# Reshaping a nanobody against an Aspergillus formyltransferase

A loop phenylalanine stands out among the mostly aliphatic and polar residues of this site on Aspergillus phosphoribosylglycinamide formyltransferase 1. The sequence shown may be only one domain of the enzyme.

Target: MDAPIRLTVLISGNGSNLQTVIDQTAAGELSVNIVRVLSNRKDAFGLERARRADIPIHYHNLVRYKKQHPATPEGIQAAREEYDAELARLVLADSPEMVACLGFMHVLSPRFLEPLERAKVKIINLHPALPGAFNGAVCSLSSPCCILPDYVY

Starting nanobody: QVQLQESGGGLVQAGDSLRLSCAASGRTSRTLIVGWFRQAPGKEREFVAGIIKLFGLTHYADFVKGRFTISRDNVKNTVYLQMNSLKPEDTAVYYCAADSELGSLAEPEKYSYWGQGTQVTVSS

In silico complex, binder last:
Amino acid sequence: MDAPIRLTVLISGNGSNLQTVIDQTAAGELSVNIVRVLSNRKDAFGLERARRADIPIHYHNLVRYKKQHPATPEGIQAAREEYDAELARLVLADSPEMVACLGFMHVLSPRFLEPLERAKVKIINLHPALPGAFNGAVCSLSSPCCILPDYVY
Amino acid sequence: QVQLQESGGGLVQAGDSLRLSCAASGRTSRTLIVGWFRQAPGKEREFVAGIIKLFGLTHYADFVKGRFTISRDNVKNTVYLQMNSLKPEDTAVYYCAADSELGSLAEPEKYSYWGQGTQVTVSS
């Protein structure tokens, strides 16, 4: 029997897609182990869903990084890059096989994507899309989490 | 060790519908992507539709959008291709393919497991 896929989930909000994964895993329909749920928003209800399911959670606070930089385009960019670099370290500490962005509204930069690519961790982004079209994207250095491409690292 | 078996092909007339099935058996718990490909005589195999089973995310080749729908039943380990408004140009052997790694749905070299194919023939 193959071991469940080690999955890290990133959220920003209600977490209804996260709840679906939790439910389908419990029903034996998916073979995953959700090792941690991380949110860029403190008030994301999806964190409560994870807590109720005994899944480790973490809130990764962008405000701290913005306060350490000037309020200029360059300072904002530096803050976001430091945020993404630390997010990558937090994610990789759990040794996931895959990262799923389930309603994660933060666009991930190369400072996140490069470390995961080196570790051969696959990233998929599931977000609201046009009905009958794409419901998510596979994130890469050349296609950072915006549209589902034909390529995956 | 994944075995794929296509079914549902046949001879139909233009405008008809067919539903193809791809039943998977063996060590299927880690199968993440399933794709449908087709190959007409003398042509290269081309992507038709694909699905990422974990989330039901689908992708379609431009030539089949709106006419074909890919879907899944994870409990039965089966993926379906509903083909509506069939045209003679859809005549081909249709292959189901699967892989255990998340990758591009449209590239046949990304798939480690292939079915034997099922013939679809659409007469005018």

All structures and binding effects here are computed, and however believable, they have not been measured. Numbering is sequential along each chain rather than by an antibody scheme. Target residues are marked as such, and all others belong to the nanobody.

Initially, R27 and R30 in CDR1 form salt bridges with target D2 and E97, respectively. In CDR2, F55 lies against a hydrophobic patch including target L102, I124 and L126, while H59 meets that phenylalanine, target F134. In CDR3, L102 rests on target M98 and I124. Each candidate is built from and compared with the current lead, the best design so far.

## S to D at position 29, L to I at 102, S to R at 104

What follows from adding charges to CDR1 and CDR3? Predicted affinity falls, and the starting design stays. L102 had covered target M98 and I124, and S104 had met target D150. Arginine might seem to suit that acid, but no reliable pose emerges to show a pairing.

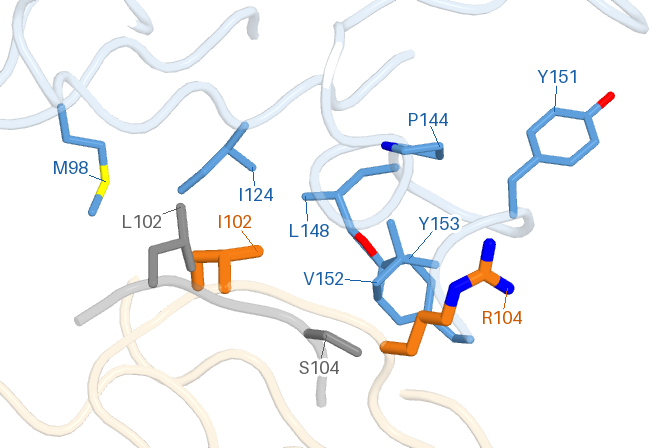
L to I at 102 and S to R at 104, with old side chains gray, new ones orange and target residues, including M98 and I124, blue. Throughout, dashed lines are the polar contacts of just the one model drawn; the text goes by what most predictions agree on, which may be fewer bonds.

## L to Q at position 102, S to H at 104, A to S at 106

How does a more polar CDR3 fare? Predicted affinity is about the same, so nothing is kept. In a shifted pose, Q102 trades hydrophobic contacts for a hydrogen bond to target E117, while H104 only grazes target S143. New CDR1 hydrogen bonds to target D2 may offset the loss of R27's salt bridge.

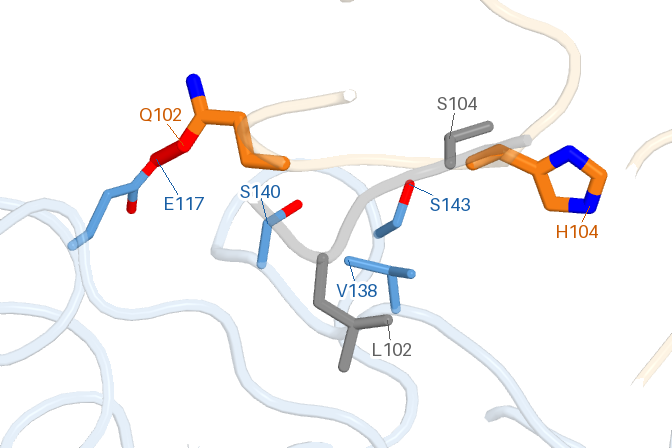
L to Q at 102 and S to H at 104, overlaid near target E117, S140 and S143.

## V to L at position 34, F to L at 55, L to M at 57, S to L at 104

What do aliphatic replacements across all three loops do? Predicted affinity rises, and this becomes the current lead. The pose shifts, and L55 lies against target N17, T20 and V21 on the helix. Flexible M57 takes over target I124 and L126 from the former F55, L104 meets target S140, and L34 makes no lasting contact. The two CDR2 side chains may share the patch better, though no replacement is isolated.

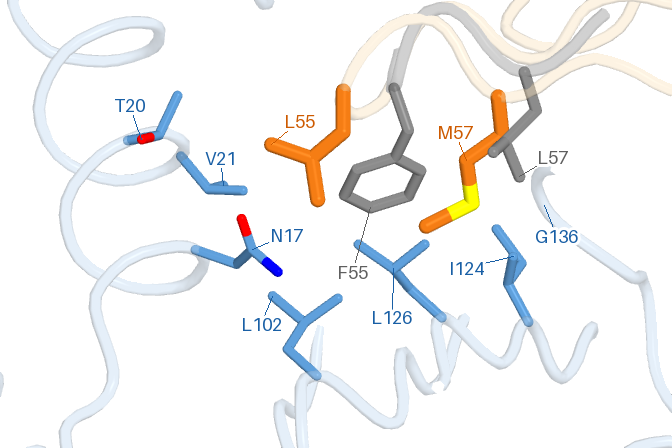
F to L at 55 and L to M at 57, with target T20, V21, I124 and L126.

## L to V at position 54, T to N at 58

How does this CDR2 pair compare? The candidate is expected to be a weaker binder and is dropped. Shorter V54 meets target I5 and M98 instead of V21, and N58 has no steady partner. The pose moves, breaking R27's salt bridge and R30's hydrogen bond to the target A3 backbone, which may contribute.

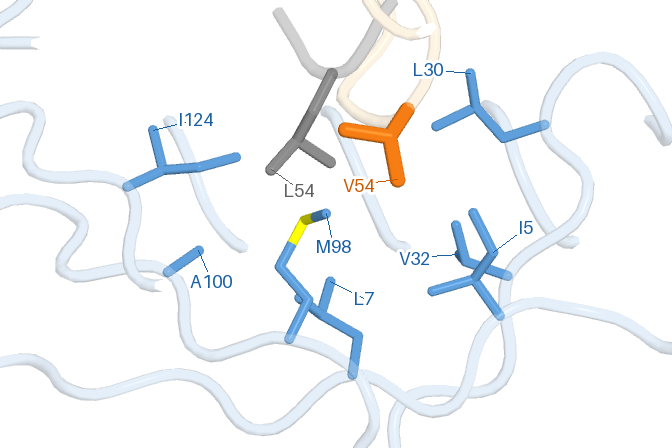
L to V at 54, with target I5, L30 and M98.

## S to L at position 29, R to F at 30, E to Q at 101, G to D at 103

What happens when CDR1 turns greasier and CDR3 moves a charge? Predicted affinity holds roughly level, and the current lead stays. F30 gives up the salt bridge to target E97, but R27 picks it up in the shifted pose. L29 reaches target I5 and M98, and D103 hydrogen-bonds to target V138 and S143. These gains plausibly balance losses such as L105's contact with target V138.

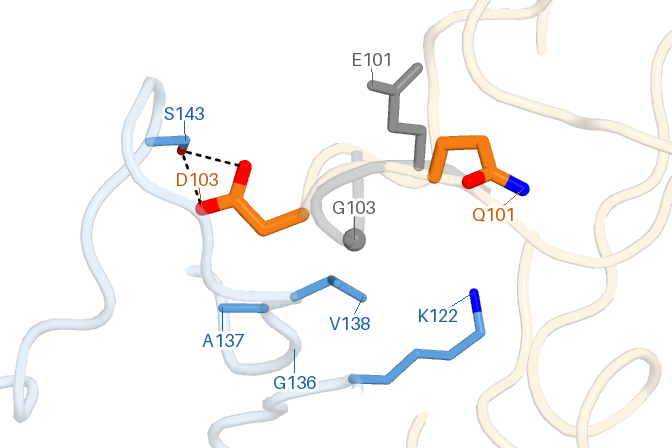
G to D at 103 and E to Q at 101, overlaid near target K122, V138 and S143.

## L to I at position 32, K to F at 53, G to A at 56, T to P at 58

What comes of altering one packed residue and three peripheral ones? Predicted affinity is much lower, and none is kept. L32 had covered target I5 and M98, while the others only brushed the target. Alanine and proline restrict backbone shape and might distort CDR2, but without a dependable pose the cause is unknown.

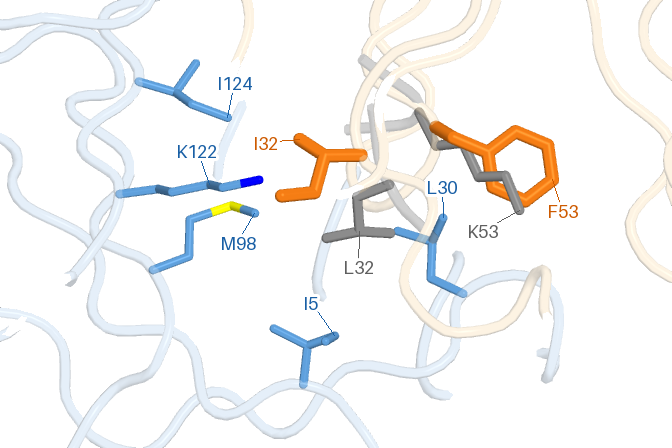
L to I at 32 and K to F at 53, with target I5, L30 and M98.

## L to V at position 55, H to L at 59, G to F at 103

How do these hydrophobic replacements perform? Predicted affinity falls, so the current lead stands. L59 still meets target F134, and F103 adds contacts with target K122, V138 and C139. However, V55 loses target V21 and L102 while gaining L126, suggesting that valine fits the helix less well.

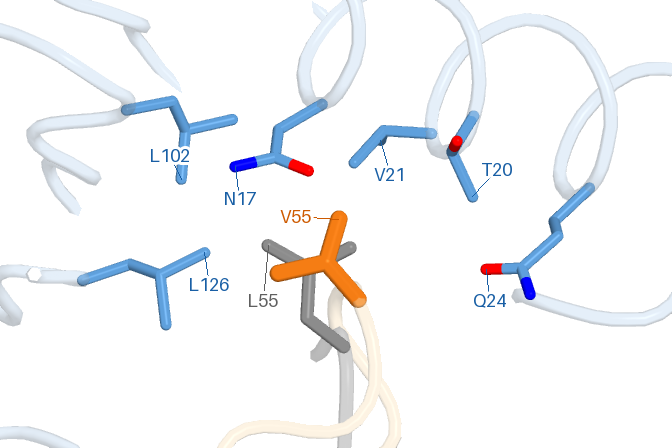
L to V at 55, with target N17, T20, V21 and L126.

## L to I at position 54, L to V at 102, G to R at 103

What do two β-branched residues and an arginine bring? A weaker binder is expected, and the candidate is set aside. I54 moves from target V21 to L30, and V102 from target K120 to M98 and I124. R103 hardly engages, and L105 loses target V138, so CDR3 may sit less well.

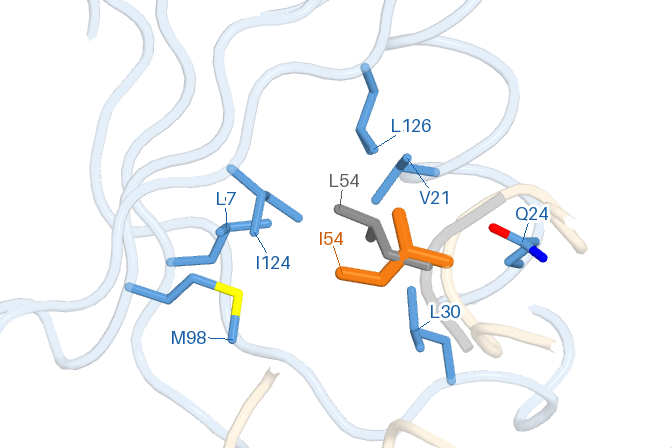
L to I at 54, with target V21, L30 and I124.

## L to I at position 54, L to F at 102

What if that isoleucine accompanies an aromatic ring in CDR3? Predicted affinity is higher, and both replacements are carried forward. I54 contacts target L7, L30 and I124. Where L102 met only target K120, F102 also spreads over target E117, V121, I123, C139 and S140. Since the previous candidate also had I54, the difference between them points to F102, the retained G103, or both.

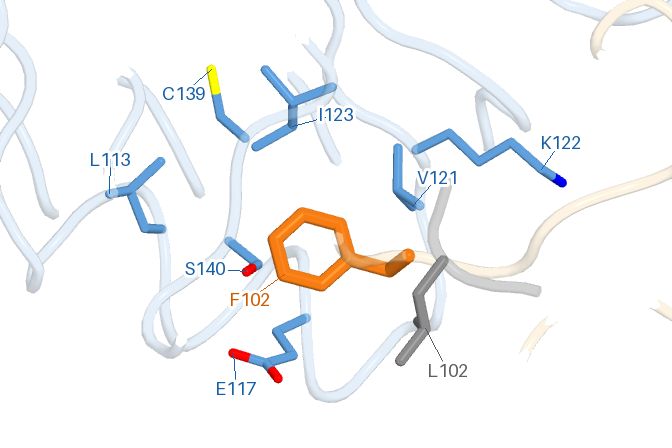
L to F at 102, with target E117, V121, I123 and C139.

## R to G at position 27, G to E at 103

What is the effect of removing a CDR1 base and adding a CDR3 acid? Predicted affinity falls sharply, and neither is kept. G27 cannot bridge to target D2. E103 pairs with target K122, but D99 loses that same partner, so the new salt bridge probably adds little. L105 also leaves target V138.

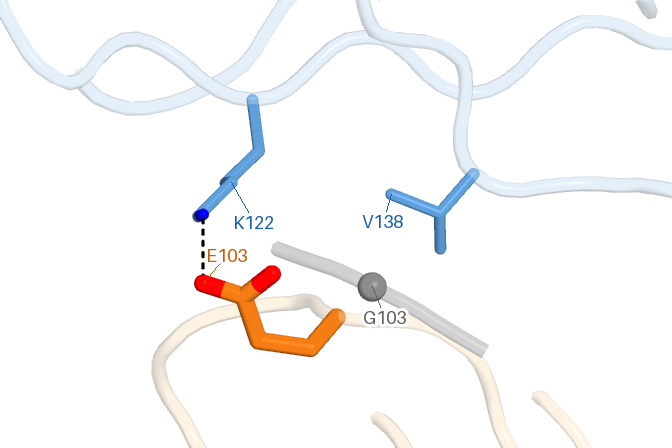
G to E at 103, overlaid near target K122 and V138.

## L to R at position 32, G to L at 103

How does moving a leucine from CDR1 to CDR3 turn out? The candidate is expected to be a far weaker binder and is discarded. L32 had rested on target I5 and M98, nonpolar company likely to disfavor arginine, while G103 had skimmed target V138. No trustworthy pose is available to check this.

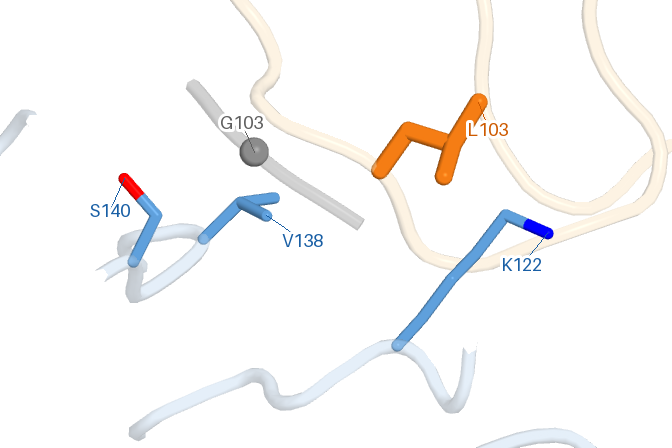
G to L at 103, overlaid near target K122, V138 and S140.

## R to H at position 27, R to Y at 30, I to E at 52, F to R at 102

What does redistributing charge across the loops do? Predicted affinity drops steeply, leaving the current lead in place. Both salt-bridging arginines go, and charges replace I52, which lay on target I124, and the broadly packed F102. Any of these could matter, as the complex cannot be modelled with confidence.

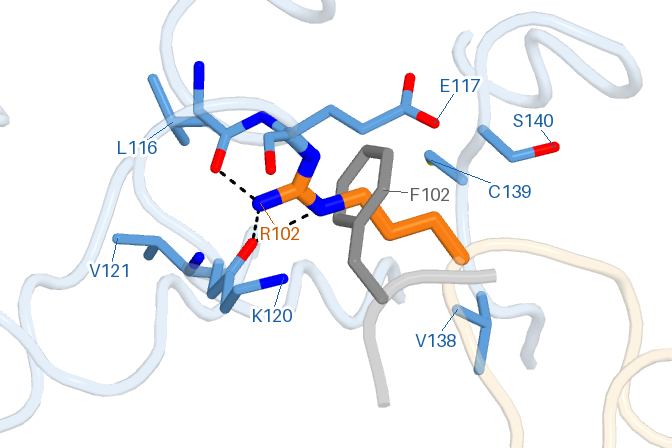
F to R at 102, with target E117, K120, V121 and C139.

## E to D at position 101, L to Y at 104

How does CDR3 respond to a shorter acid and a larger ring? Predicted affinity is lower, so both are dropped. E101 had formed a salt bridge with target K120, which aspartate seems too short to keep. Y104, like the leucine before it, makes only glancing contact.

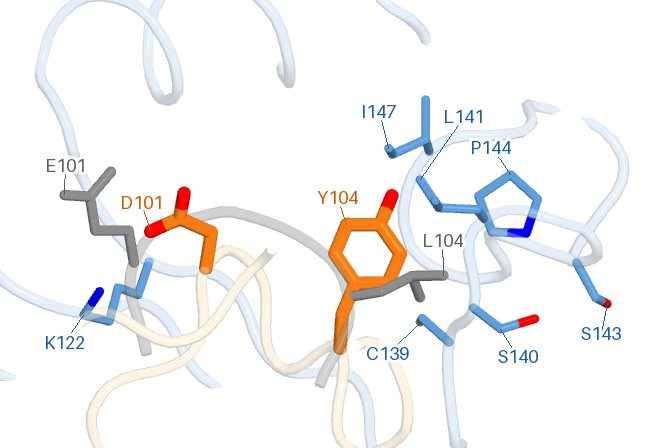
L to Y at 104 and E to D at 101, with target K122, S140 and S143.

## L to T at position 32, M to K at 57, G to L at 103

What results from polar residues in CDR1 and CDR2 with leucine in CDR3? A much weaker binder is expected, and the current lead remains. T32 keeps target M98 but loses I5, and K57 gives up methionine's close fit with target I124 and L126. L103 reaches target I123 while L105 loses target V138. The lost hydrophobic packing may outweigh the gains.

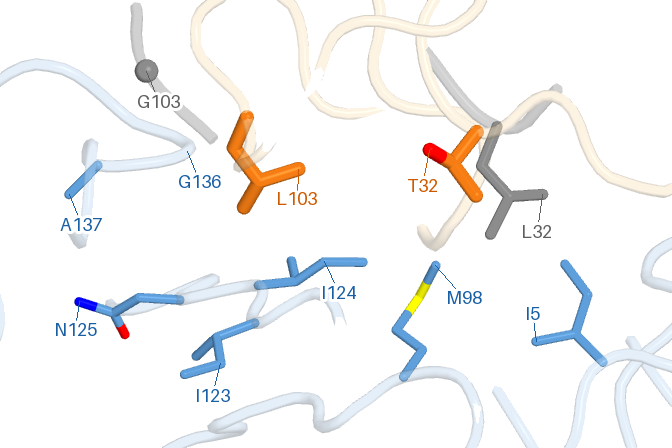
G to L at 103 and L to T at 32, overlaid near target I5, M98 and I123.

## M to E at position 57, L to N at 105

What happens when hydrophobic residues in CDR2 and CDR3 turn polar? Predicted affinity hardly changes, and neither replacement is adopted. N105 only brushes target V138, where leucine had packed. E57 hydrogen-bonds to target N135, and the pose shifts so that I54 and L55 cover target L126, perhaps compensating for the methionine.

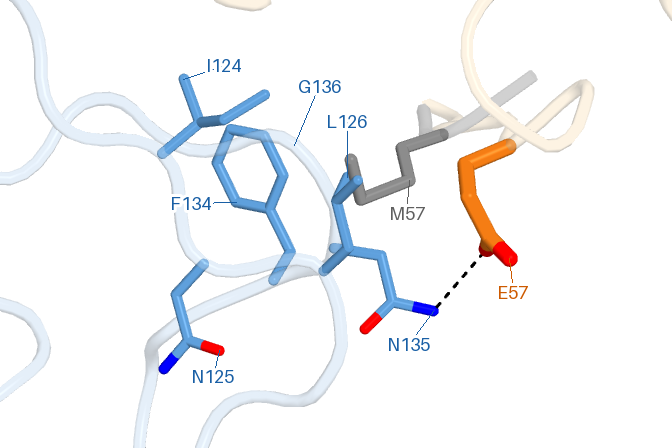
M to E at 57, with target L126, F134 and N135.

## I to W at position 52, G to S at 56, L to P at 105

How do two rings and a serine fare? Predicted affinity rises, making this the current lead. W52 keeps isoleucine's contact with target I124 and adds F134. P105 moves from target V138 to F134 too, while S56 grazes target Q24. The pose shifts, bringing framework R72 and N74 to target E29. Packing rings around the target's phenylalanine plausibly helps, though the credit cannot be divided.

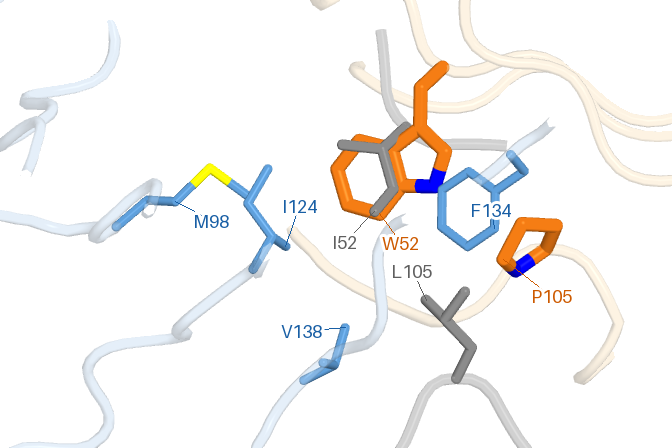
I to W at 52 and L to P at 105, with target I124, F134 and V138.

## S to L at position 29, W to I at 52, E to D at 101

What follows when isoleucine returns alongside changes in CDR1 and CDR3? Predicted affinity is far lower, and the candidate is dropped. S29 and E101 had little or no target contact, so losing W52 from target I124 and F134 is the natural suspect. No credible pose confirms it.

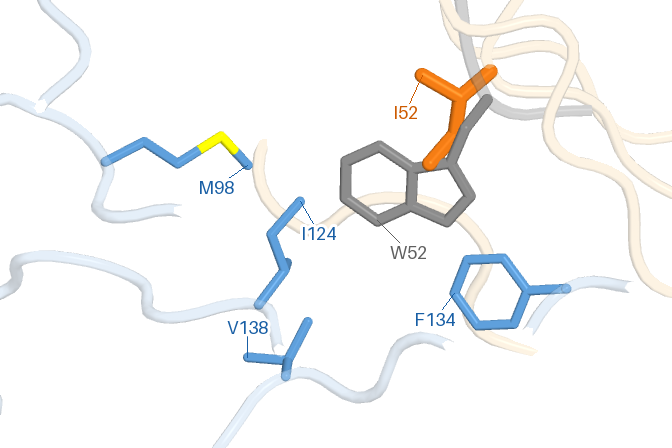
W to I at 52, overlaid near target I124 and F134.

## S to T at position 29, L to T at 55, L to F at 104

What do two threonines and a phenylalanine do? Predicted affinity falls a long way, and the current lead stays. L55 had lain along target N17, T20 and V21, and L104 on target V138. Threonine, short and branched like the earlier valine, may fit the helix poorly, but the pose is too uncertain to tell.

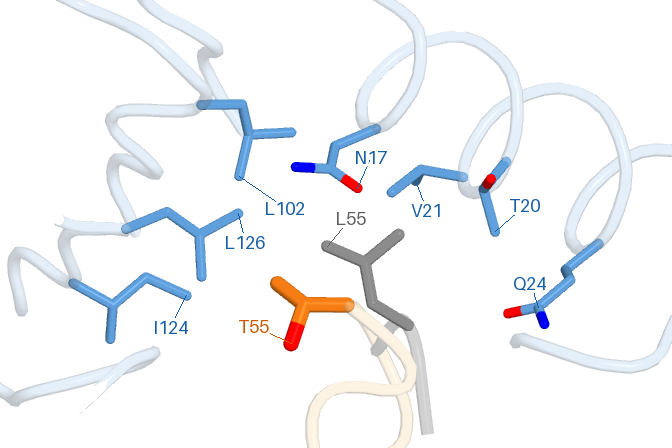
L to T at 55, with target N17, T20, V21 and Q24.

## The resulting design

The overall best is the candidate that introduced W52, S56 and P105, which also carries L34, I54, L55, M57, F102 and L104. It is expected to be a far stronger binder than the start, with moderate confidence in the modelled interface.

Final nanobody: QVQLQESGGGLVQAGDSLRLSCAASGRTSRTLILGWFRQAPGKEREFVAGIWKILSMTHYADFVKGRFTISRDNVKNTVYLQMNSLKPEDTAVYYCAADSEFGLPAEPEKYSYWGQGTQVTVSS

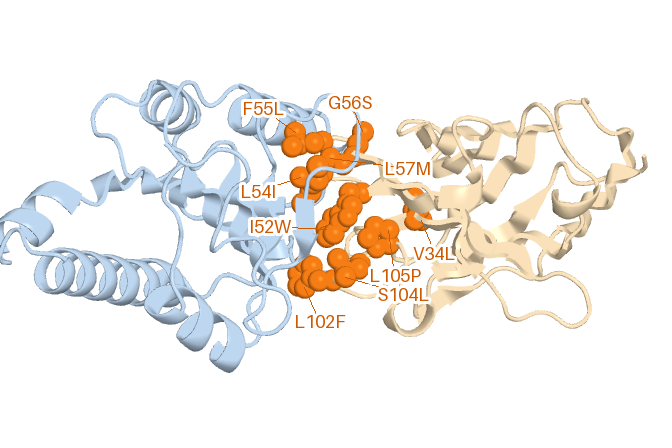
The whole final complex, with the target pale blue, the nanobody pale orange and side chains that differ from the start as orange spheres.

## What this target wants from a binder

The predictions favor broad hydrophobic coverage with polar contacts at the edges, although every replacement was tested in combination. Target F134 is met by tryptophan at 52, proline at 105 and histidine at 59. Leucine at 55 suits the target helix around V21, and isoleucine at 54 meets target L30. Leucine at 32 and phenylalanine at 102 share target M98, while leucine at 104 covers target V138. Methionine at 57 rests on target L126, though a hydrogen-bonding glutamate appears tolerable there.

At the edge, arginines at 27 and 30 complement target D2 and E97, and at least one is present in every candidate that holds or raises predicted affinity. The predictions discourage polar residues at 32, short branched ones at 55 and bulky replacements for G103. They also suggest caution with positive charge near target K122, which already lies close to the nanobody's K110.